# Fitting an antibody to a Bacillaceae DUF3889 protein

A loop, one face of a helix and a stretch of beta sheet form the surface that this antibody covers. The patch mixes charged, aromatic and aliphatic side chains, and it belongs to a DUF3889 domain-containing protein from Bacillaceae.

The target sequence, which may be one domain of the protein: MKKLLLCLTLTFISFTNLAWFSPAHAVESREPAYAKWGKLAMQKTKEKYPKAAIYDYLHVKREQQGNMSKETFKLWLNENNQKFTVIVSIEFNTSSEAVSKISFKEE

The starting antibody Fv: VH: EVQLVESGAEVKKPGSSVKVSCKASGGTFSNYYVSWVRQAPGQGLEWMGRINRMLGTTRYAQKFQGRVTITADESTSTAYMELSSLRSEDTAVYYCARGPQSTSQGYMGYWGQGTTVTVSS VL: QSALTQPASVSGSLGQSVTISCTGTSSDIGYYGDVSWYQQHPGKAPNLMIYDTNRASGVSNRFSGSKSGNTASLTISGLQAEDEADYYCSSLTSDRLVVFGGGTKLTVL

Predicted structure:
């Protein structure tokens, strides 16, 4: 955060007009914590459904209760020309990011 | 900081194909989805499709199904859109765009400069 | 044609507010999330202004997005000359396709 402020001051003269066309922050390279949860959901789904092909996924929501967080994803699977969806939930400690539960619900 | 640079303008004859490239430069880009959006002269934005780079899977708008192919080369940080059986109504500016880093949400935060494709005999 | 309906044009005077609407079916707008909004100046690529209810980085707080039922709205307050542009809404459909509205030309009087 403080480093982004220094970058803004360094570009004050030359790039004032560019700020509104481009983000002043390098947000893309500092991925939100939920980015890794999508990768984990994909990995665990491949392990649970080894004969299925995953052909899409969507982040549904993040929930927080106390010191626990839950990330929910919807995955689209195809197994032997049978298409179905799976809801994958990952529960973890918010600060440590230690995973406590991964659950699957077929729709 | 992160820039999407598209290949140069093209003039094509009806019935041919065009392949437009979109290279990420100026940083590491971790977005999974690259979309292609076109805009005919005086017209609105028209989404053509996207690729999920992690899965290698694609989704295409029905209008372009069967004529469009979207691919990616991770070693060069480049995505491609190929449109076949070109017609004069395919004359447009073709944009690549990238969405959020880790989700399949549809918004596009980074756009290429656009590639003009002109289809005329 | 466009899955999302926008007015073809809107106008407002300097310093006033305008609202641009975007309407679709429940499967075409907001099914997985809120609408995104893009500004496009002539000869330029579109620029993301709003995603969900958030302003994109560097976007003035004069721009805000909202949604009620199947209608999303972009409100631009304190109109400035530079706000004169084309505006597009966009959403992810239930079939995971991206759709755009037909676009709205904003004229600043």
């Amino acid at each position: 955060m403080k480093k982004l402020l220094l970058c803004l001051t360094l570009t004050f003269i030359s790039f004032t007009n560019l700020a509104w066309f481009s983000p002043a922050h390098a947000v893309e390279s500092r991925e939100p914590a939920y980015a890794k949860w999508g990768k984990l959901a994909m990995q665990k789904t491949k392990e649970k459904y080894p004969k299925a092909a995953i052909y899409d996924y969507l982040h549904v929501k993040r929930e927080q209760q106390g010191n626990m967080s839950k990330e929910t994803f919807k995955l689209w699977l195809n197994e032997n020309n049978q298409k179905f969806t799976v809801i994958v939930s990952i529960e973890f400690n918010t600060s440590s990011e230690a995973v406590s539960k991964i659950s699957f619900k077929e729709e | 900081e992160v820039q999407l640079v598209e290949s140069g303008a093209e003039v094509k004859k009806p019935g041919s194909s065009v392949k437009v490239s979109c290279k990420a430069s100026g940083g590491t880009f971790s977005n999974y989805y690259v979309s292609w959006v076109r805009q005919a002269p005086g017209q609105g934005l028209e989404w053509m499709g996207r690729i999920n780079r992690m899965l290698g899977t694609t989704r295409y708008a029905q209008k372009f199904q069967g004529r469009v192919t979207i691919t990616a080369d991770e070693s060069t940080s480049t995505a491609y859109m190929e449109l076949s059986s070109l017609r004069s109504e395919d004359t447009a500016v073709y944009y690549c765009a990238r969405g959020p880093q880790s989700t399949s949400q549809g918004y596009m935060g980074y756009w290429g400069q656009g590639t003009t494709v002109t289809v005329s005999s | 044609q466009s899955a999302l309906t926008q007015p073809a044009s809107v106008s407002g005077s300097l310093g006033q507010s305008v609202t641009i609407s975007c309407t679709g079916t429940s499967s075409d707008i907001g099914y997985y999330g809120d609408v995104s909004w893009y500004q496009q100046h002539p000869g330029k690529a579109p620029n993301l202004m709003i995603y969900d209810t958030n302003r994109a980085s560097g976007v003035s707080n004069r721009f805000s997005g909202s949604k009620s039922g199947n209608t999303a709205s972009l409100t631009i307050s304190g109109l400035q000359a530079e706000d004169e542009a084309d505006y597009y809404c966009s959403s992810l459909t239930s079939d995971r396709l991206v759709v755009f509205g037909g676009g709205t030309k904003l004229t600043v009087l």

Numbering is sequential along each chain and follows no antibody scheme. The target's loop runs from Ser29 to Ala33, its helix presents Tyr34, Ala35, Gly38, Lys39 and Met42, and its strands supply Ile54 through Val60, plus Lys74 and Trp76.

All structures and binding changes here are computed predictions, unconfirmed by measurement. Each mutant is built from, and compared with, the best sequence so far, called the working design.

## Heavy-chain Tyr33Asp/Gln105Asn

With heavy-chain Tyr33Asp/Gln105Asn, the antibody ranks far better than the start, and this mutant becomes the working design. In CDR-H1, Tyr33 hydrogen-bonds to target Asp56 and the backbone of Tyr57, whereas Asp33 has no stable partner. In CDR-H3, the shorter Asn105 still lies against target Leu58 and adds hydrogen bonds to the backbone of His59 and Val60.

The antibody also repositions, bringing heavy-chain Thr28 and Asn31 onto the target's loop. The new backbone bonds plausibly help, but neither replacement can be credited alone.

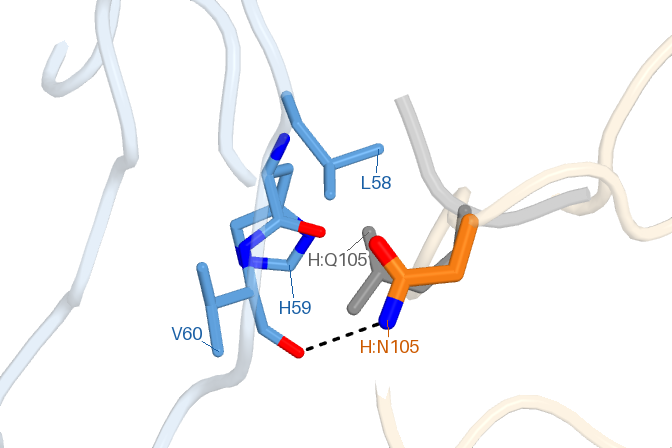
Heavy-chain Gln105Asn near target Leu58, His59 and Val60, with the old binder overlaid on the new pose, the old side chain gray, the new one orange and target residues blue. The close-ups each come from a single predicted structure, whose polar contacts are dashed; the text goes by what most predictions agree on, which may be fewer bonds.

## Heavy-chain Ser30Phe/Tyr32Arg

Heavy-chain Ser30Phe/Tyr32Arg is predicted to bind far more weakly and is dropped. Both positions lie in CDR-H1. Ser30 only grazes the target's loop, and Phe30 finds no lasting contact. Tyr32 rests on target Glu31 and Pro32 while bonding to the backbone of Arg30; arginine exchanges this for a salt bridge to Glu31, and the binding pose moves. The charge pair may be poor compensation for the ring's fit, though the phenylalanine could share the blame.

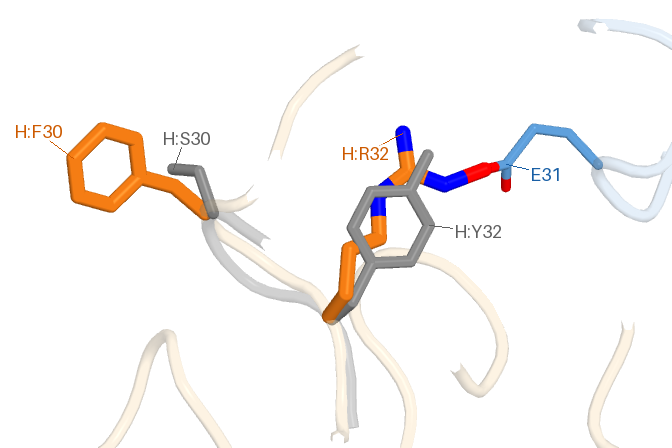
Heavy-chain Ser30Phe/Tyr32Arg with target Glu31, the old binder overlaid on the new pose.

## Light-chain Asp34Arg

Light-chain Asp34Arg is predicted to boost binding and joins the working design. The CDR-L1 aspartate has no persistent target contact, but arginine reaches target Leu58 and hydrogen-bonds to the backbone of His59. Nearby, heavy-chain Asn105 trades its backbone partner Val60 for target Tyr57. A long hydrogen-bond donor probably suits this strand better than a short acid.

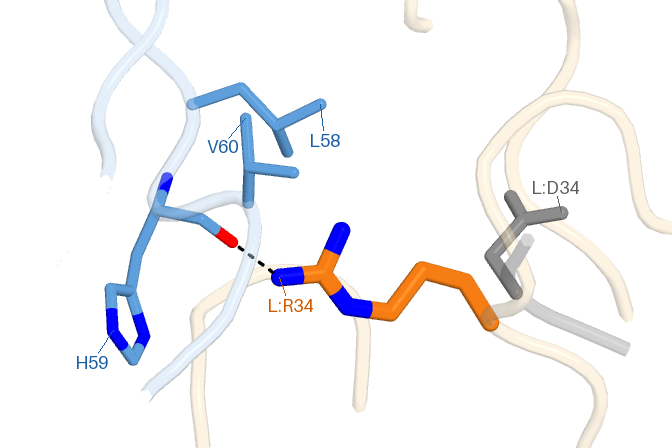
Light-chain Asp34Arg beside target Leu58, His59 and Val60.

## Heavy-chain Ser102Gly/light-chain Arg96Leu

The mutant carrying heavy-chain Ser102Gly/light-chain Arg96Leu ranks far worse and is set aside. In CDR-H3, Ser102 brushes target Ala33, while glycine uses its backbone to bond with target Tyr57. In CDR-L3, leucine stays against target Asp56 and Trp76 but cannot keep arginine's salt bridge to Asp56. The antibody shifts and CDR-H1 loses contacts with the target's loop. Either replacement could be responsible.

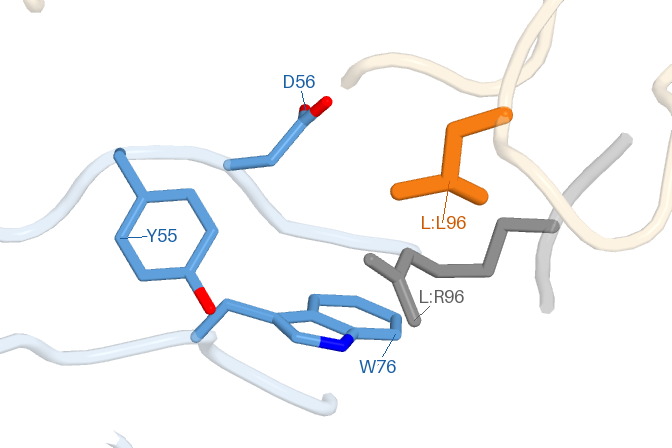
Light-chain Arg96Leu with target Tyr55, Asp56 and Trp76.

## Light-chain Arg96Lys

Light-chain Arg96Lys gives a far poorer predicted binder, so arginine stays. Lysine preserves the salt bridge to target Asp56 and the contact with Trp76, and even adds contact with Leu58 and a bond to the backbone of Tyr57. These local contacts do not explain the result. The cost may lie in the altered pose, which loosens heavy-chain Asn31 and Tyr32 from the target's loop.

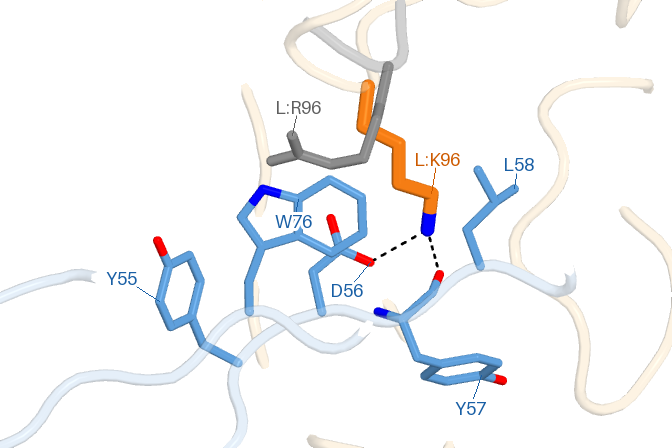
Light-chain Arg96Lys among target Asp56, Tyr57, Leu58 and Trp76.

## Heavy-chain Thr103Ile/light-chain Arg96Tyr

Together, heavy-chain Thr103Ile/light-chain Arg96Tyr rank far worse, and neither is kept. In the working design, Thr103 of CDR-H3 skims target Tyr34 and Arg96 pairs with target Asp56. Tyrosine lacks the charge for that pairing, but the mutant cannot be placed reliably on the target, so its contacts are unknown.

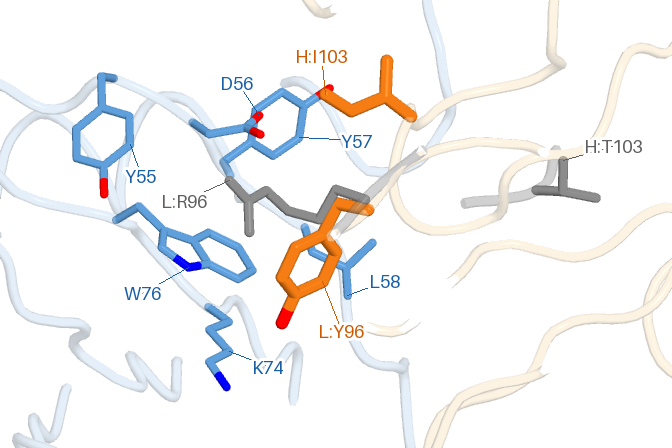
Heavy-chain Thr103Ile/light-chain Arg96Tyr overlaid on the earlier design's pose, with target residues including Asp56, Tyr57 and Trp76.

## Light-chain Arg96Leu

On its own, light-chain Arg96Leu is predicted to diminish binding greatly and is not retained. Leucine again touches target Asp56 and Trp76 without the salt bridge. Heavy-chain Arg59 now pairs with Asp56, but that does not rescue the mutant. A nonpolar side chain beside the carboxylate is a likely liability, and the predicted loss needs no help from the earlier glycine replacement.

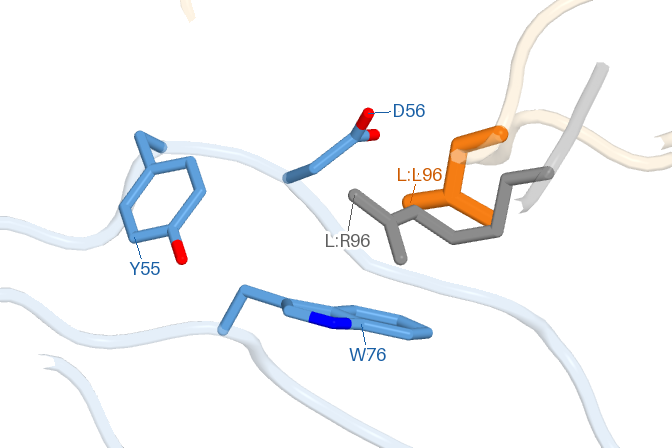
Light-chain Arg96Leu next to target Tyr55, Asp56 and Trp76.

## Light-chain Tyr32Ala/Leu92Gly

Light-chain Tyr32Ala/Leu92Gly is a much poorer predicted binder, leaving the working design unchanged. Tyr32 in CDR-L1 covers target Leu58 and Trp76, and Leu92 in CDR-L3 also leans on Leu58. Alanine scarcely reaches that leucine, glycine has no stable contact, and the antibody settles differently. Uncovering this hydrophobic patch is the probable cost, though the share of each replacement is unclear.

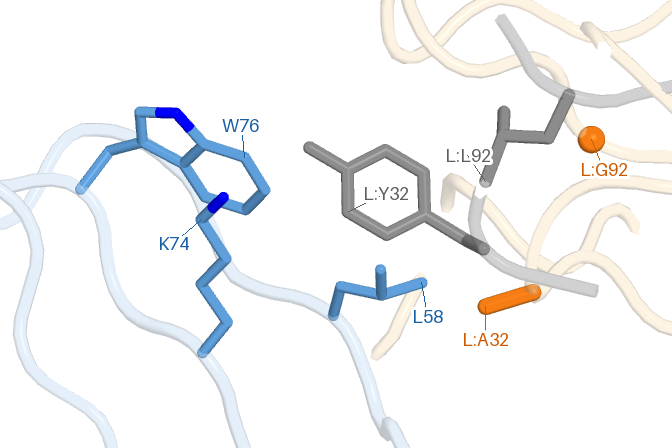
Light-chain Tyr32Ala/Leu92Gly facing target Leu58, Lys74 and Trp76.

## Light-chain Arg96Phe

The light-chain Arg96Phe mutant is predicted to bind much more weakly and is discarded. Its ring meets target Asp56 and Trp76, as arginine does, but offers the acid neither a charge nor a hydrogen bond. The pose changes too, with CDR-H1 giving up contacts at target Glu31 and Pro32. As with leucine, nonpolar contact alone seems insufficient here.

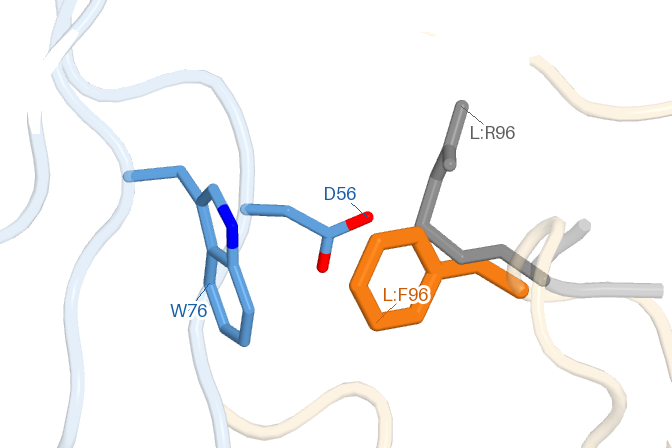
Light-chain Arg96Phe with target Asp56 and Trp76, the old binder overlaid on the new pose.

## Heavy-chain Asn105Phe

Heavy-chain Asn105Phe ranks far worse, so asparagine remains. Its amide hydrogen-bonds to the backbone of target Tyr57 and His59, while phenylalanine keeps only the contact with Leu58, in a shifted pose. The strand's backbone appears to need a polar partner, which a phenyl ring cannot be.

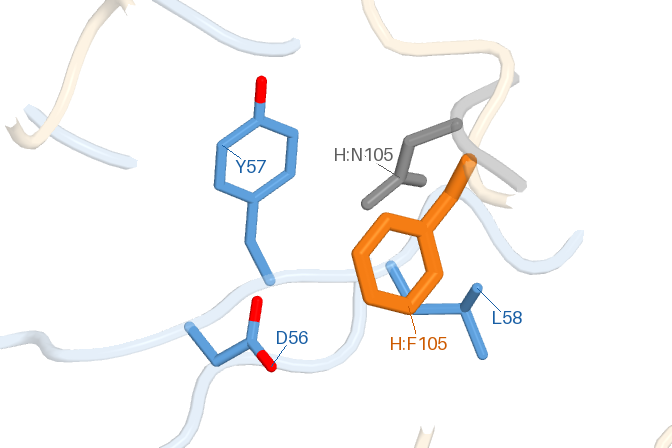
Heavy-chain Asn105Phe with target Asp56, Tyr57 and Leu58, the old binder overlaid on the new pose.

## Heavy-chain Thr57Trp

Heavy-chain Thr57Trp is predicted to diminish binding sharply and goes no further. Both residues at this CDR-H2 position bond to the backbone of target Tyr55, so that contact does not account for the difference. The bulky indole may force the accompanying repositioning, in which heavy-chain Asn31 lets go of target Glu31 and Pro32.

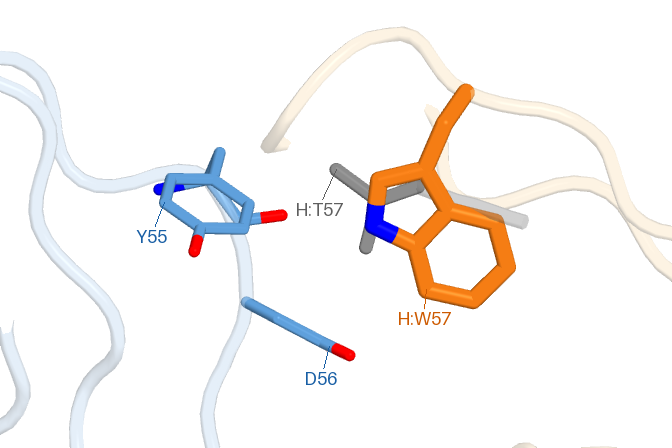
Heavy-chain Thr57Trp beside target Tyr55 and Asp56.

## Heavy-chain Asn52Gln

A far poorer predicted binder results from heavy-chain Asn52Gln, which is left out. Asn52 in CDR-H2 sits against target Tyr57. Glutamine, one methylene longer, hydrogen-bonds to target Asp56 instead. The antibody moves and gains salt bridges elsewhere, but these apparently fail to offset the lost ring contact and the CDR-H1 contacts that break at the target's loop.

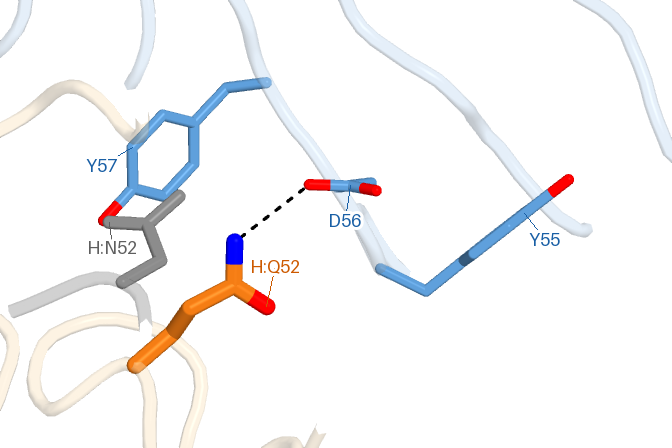
Heavy-chain Asn52Gln near target Tyr55, Asp56 and Tyr57.

## Light-chain Leu92Phe

With light-chain Leu92Phe, the antibody ranks far worse, and leucine is retained. Either side chain touches target Leu58, but with the larger ring the pose changes and heavy-chain Asn31 and Tyr32 leave target Pro32. Shape may therefore matter here as much as hydrophobicity.

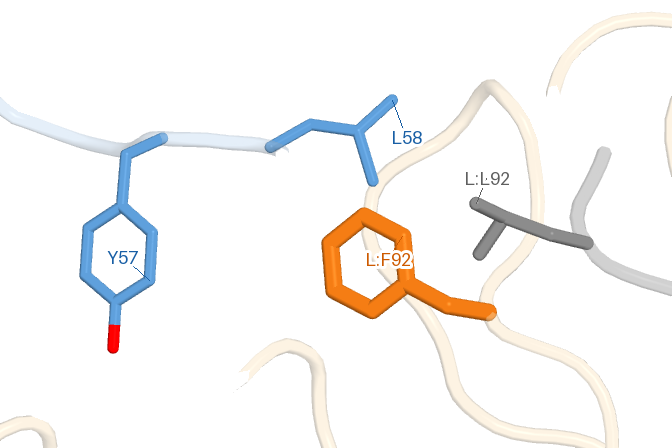
Light-chain Leu92Phe alongside target Tyr57 and Leu58.

## Heavy-chain Met54Tyr

Heavy-chain Met54Tyr is predicted to bind far more weakly and is not adopted. This CDR-H2 methionine nestles among target Tyr34, Ala35, Gly38, Lys39, Met42 and Tyr57, where helix meets strand. Tyrosine reaches only Lys39 and Met42, and the antibody is displaced. A flexible, unbranched side chain probably follows this surface more closely than a rigid ring can.

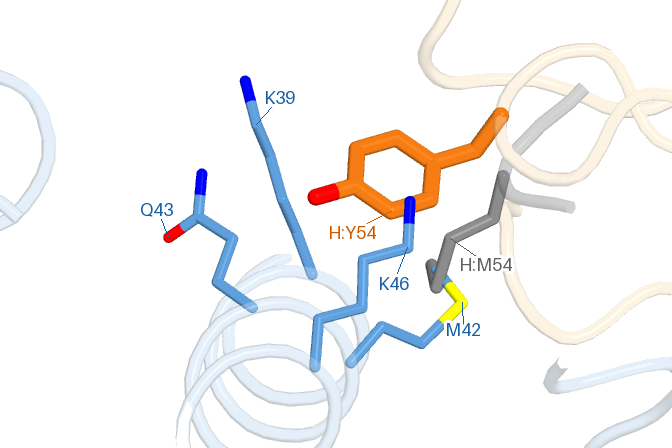
Heavy-chain Met54Tyr with target Lys39, Met42, Gln43 and Lys46, the old binder overlaid on the new pose.

## Light-chain Arg96Asn

Light-chain Arg96Asn is predicted to bind more tightly and enters the working design. Asparagine replaces the salt bridge to target Asp56 with a hydrogen bond, adds a bond to the backbone of Tyr57 and stays against Trp76. Meanwhile heavy-chain Arg59 forms a salt bridge with target Asp56, and heavy-chain Asp33 bonds to target Tyr57.

The Arg59 bridge cannot be the whole explanation, since it also appears with leucine, phenylalanine and lysine, and lysine makes the backbone bond too. Asparagine's advantage may be that it satisfies these polar groups while leaving the antibody's pose intact.

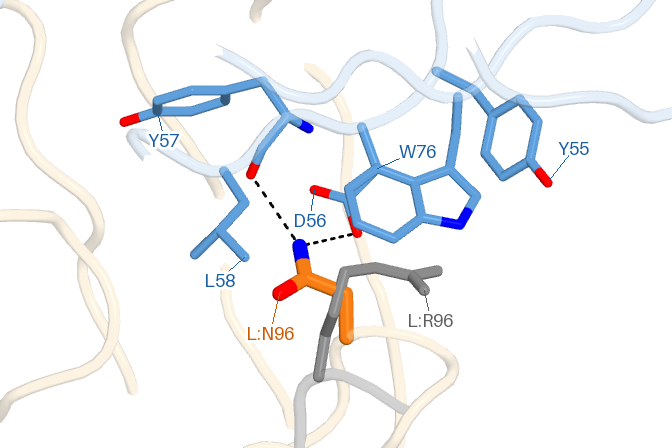
Light-chain Arg96Asn among target Asp56, Tyr57, Leu58 and Trp76.

## Heavy-chain Tyr32Leu/light-chain Asn96Val

Heavy-chain Tyr32Leu/light-chain Asn96Val ranks worse, and neither replacement carries forward. Leucine holds on to target Pro32 but loses tyrosine's contact with Glu31 and its bond to the backbone of Arg30. Valine remains against target Trp76 without asparagine's bonds to Asp56 and Tyr57. Both remove hydrogen bonding, a plausible cost that cannot be assigned to either site alone.

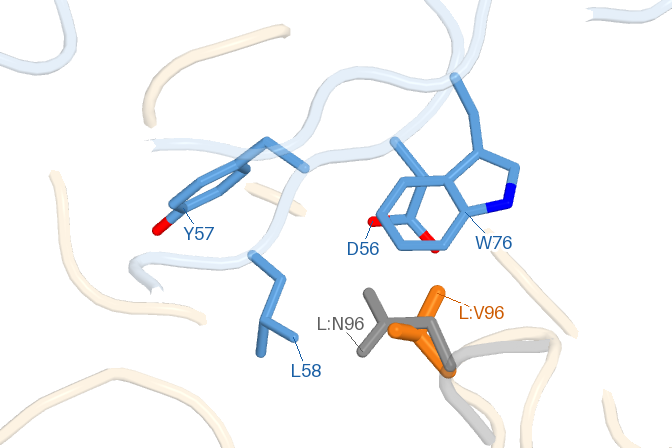
Light-chain Asn96Val with target Asp56, Tyr57, Leu58 and Trp76.

## Heavy-chain Asn105Tyr

The heavy-chain Asn105Tyr mutant is a poorer predicted binder, so the working design stands. Tyrosine touches target Leu58 but lacks asparagine's bonds to the backbone of Tyr57 and His59, and neighbouring heavy-chain Ser104 loses its hold on the His59 side chain. A hydroxyl at the far end of a ring seems unable to stand in for a compact amide.

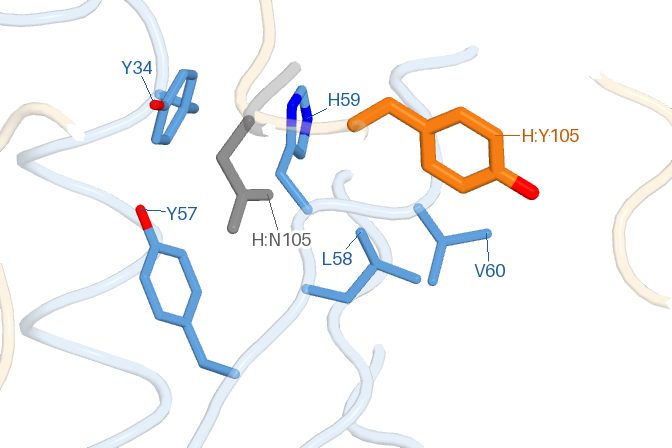
Heavy-chain Asn105Tyr near target Tyr34, Tyr57, Leu58, His59 and Val60.

## What this target wants from a binder

The best design overall carries heavy-chain Tyr33Asp/Gln105Asn and light-chain Asp34Arg/Arg96Asn. It ranks far better than the start, and its interface is modelled with confidence.

Its sequence: VH: EVQLVESGAEVKKPGSSVKVSCKASGGTFSNYDVSWVRQAPGQGLEWMGRINRMLGTTRYAQKFQGRVTITADESTSTAYMELSSLRSEDTAVYYCARGPQSTSNGYMGYWGQGTTVTVSS VL: QSALTQPASVSGSLGQSVTISCTGTSSDIGYYGRVSWYQQHPGKAPNLMIYDTNRASGVSNRFSGSKSGNTASLTISGLQAEDEADYYCSSLTSDNLVVFGGGTKLTVL

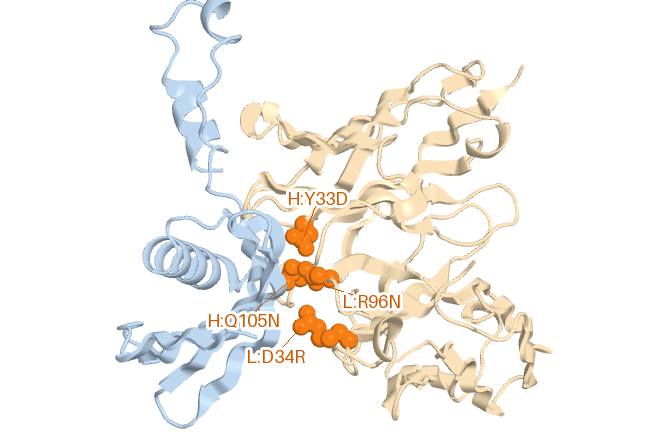
The whole final complex, with the target pale blue, the binder pale orange and the side chains that differ from the start as orange spheres.

Along the target strand from Tyr55 to His59, the predictions favor polar side chains that bond to the backbone: asparagine at heavy-chain 105 and light-chain 96, arginine at light-chain 34 and threonine at heavy-chain 57. Target Asp56 is met by light-chain Asn96 and by salt bridges from heavy-chain Arg50 and Arg59, while heavy-chain Asp33 and Asn52 engage target Tyr57.

Around that strand, they favor closely fitted hydrophobic contacts. Flexible heavy-chain Met54 lies between helix and strand with Leu55 beside it, and light-chain Tyr32 and Leu92 cover target Leu58. At the target's loop, heavy-chain Asn31 and Tyr32 combine hydrogen bonding with close contact.

The predictions argue against aromatic rings at heavy-chain 54, 57 and 105 or light-chain 92, a longer amide at heavy-chain 52, lysine or nonpolar residues at light-chain 96, and stripping the cover from target Leu58. Even a conservative replacement deserves a check across the whole interface, because many poorly ranked mutants keep their local contacts while loosening the antibody's hold on the target's loop.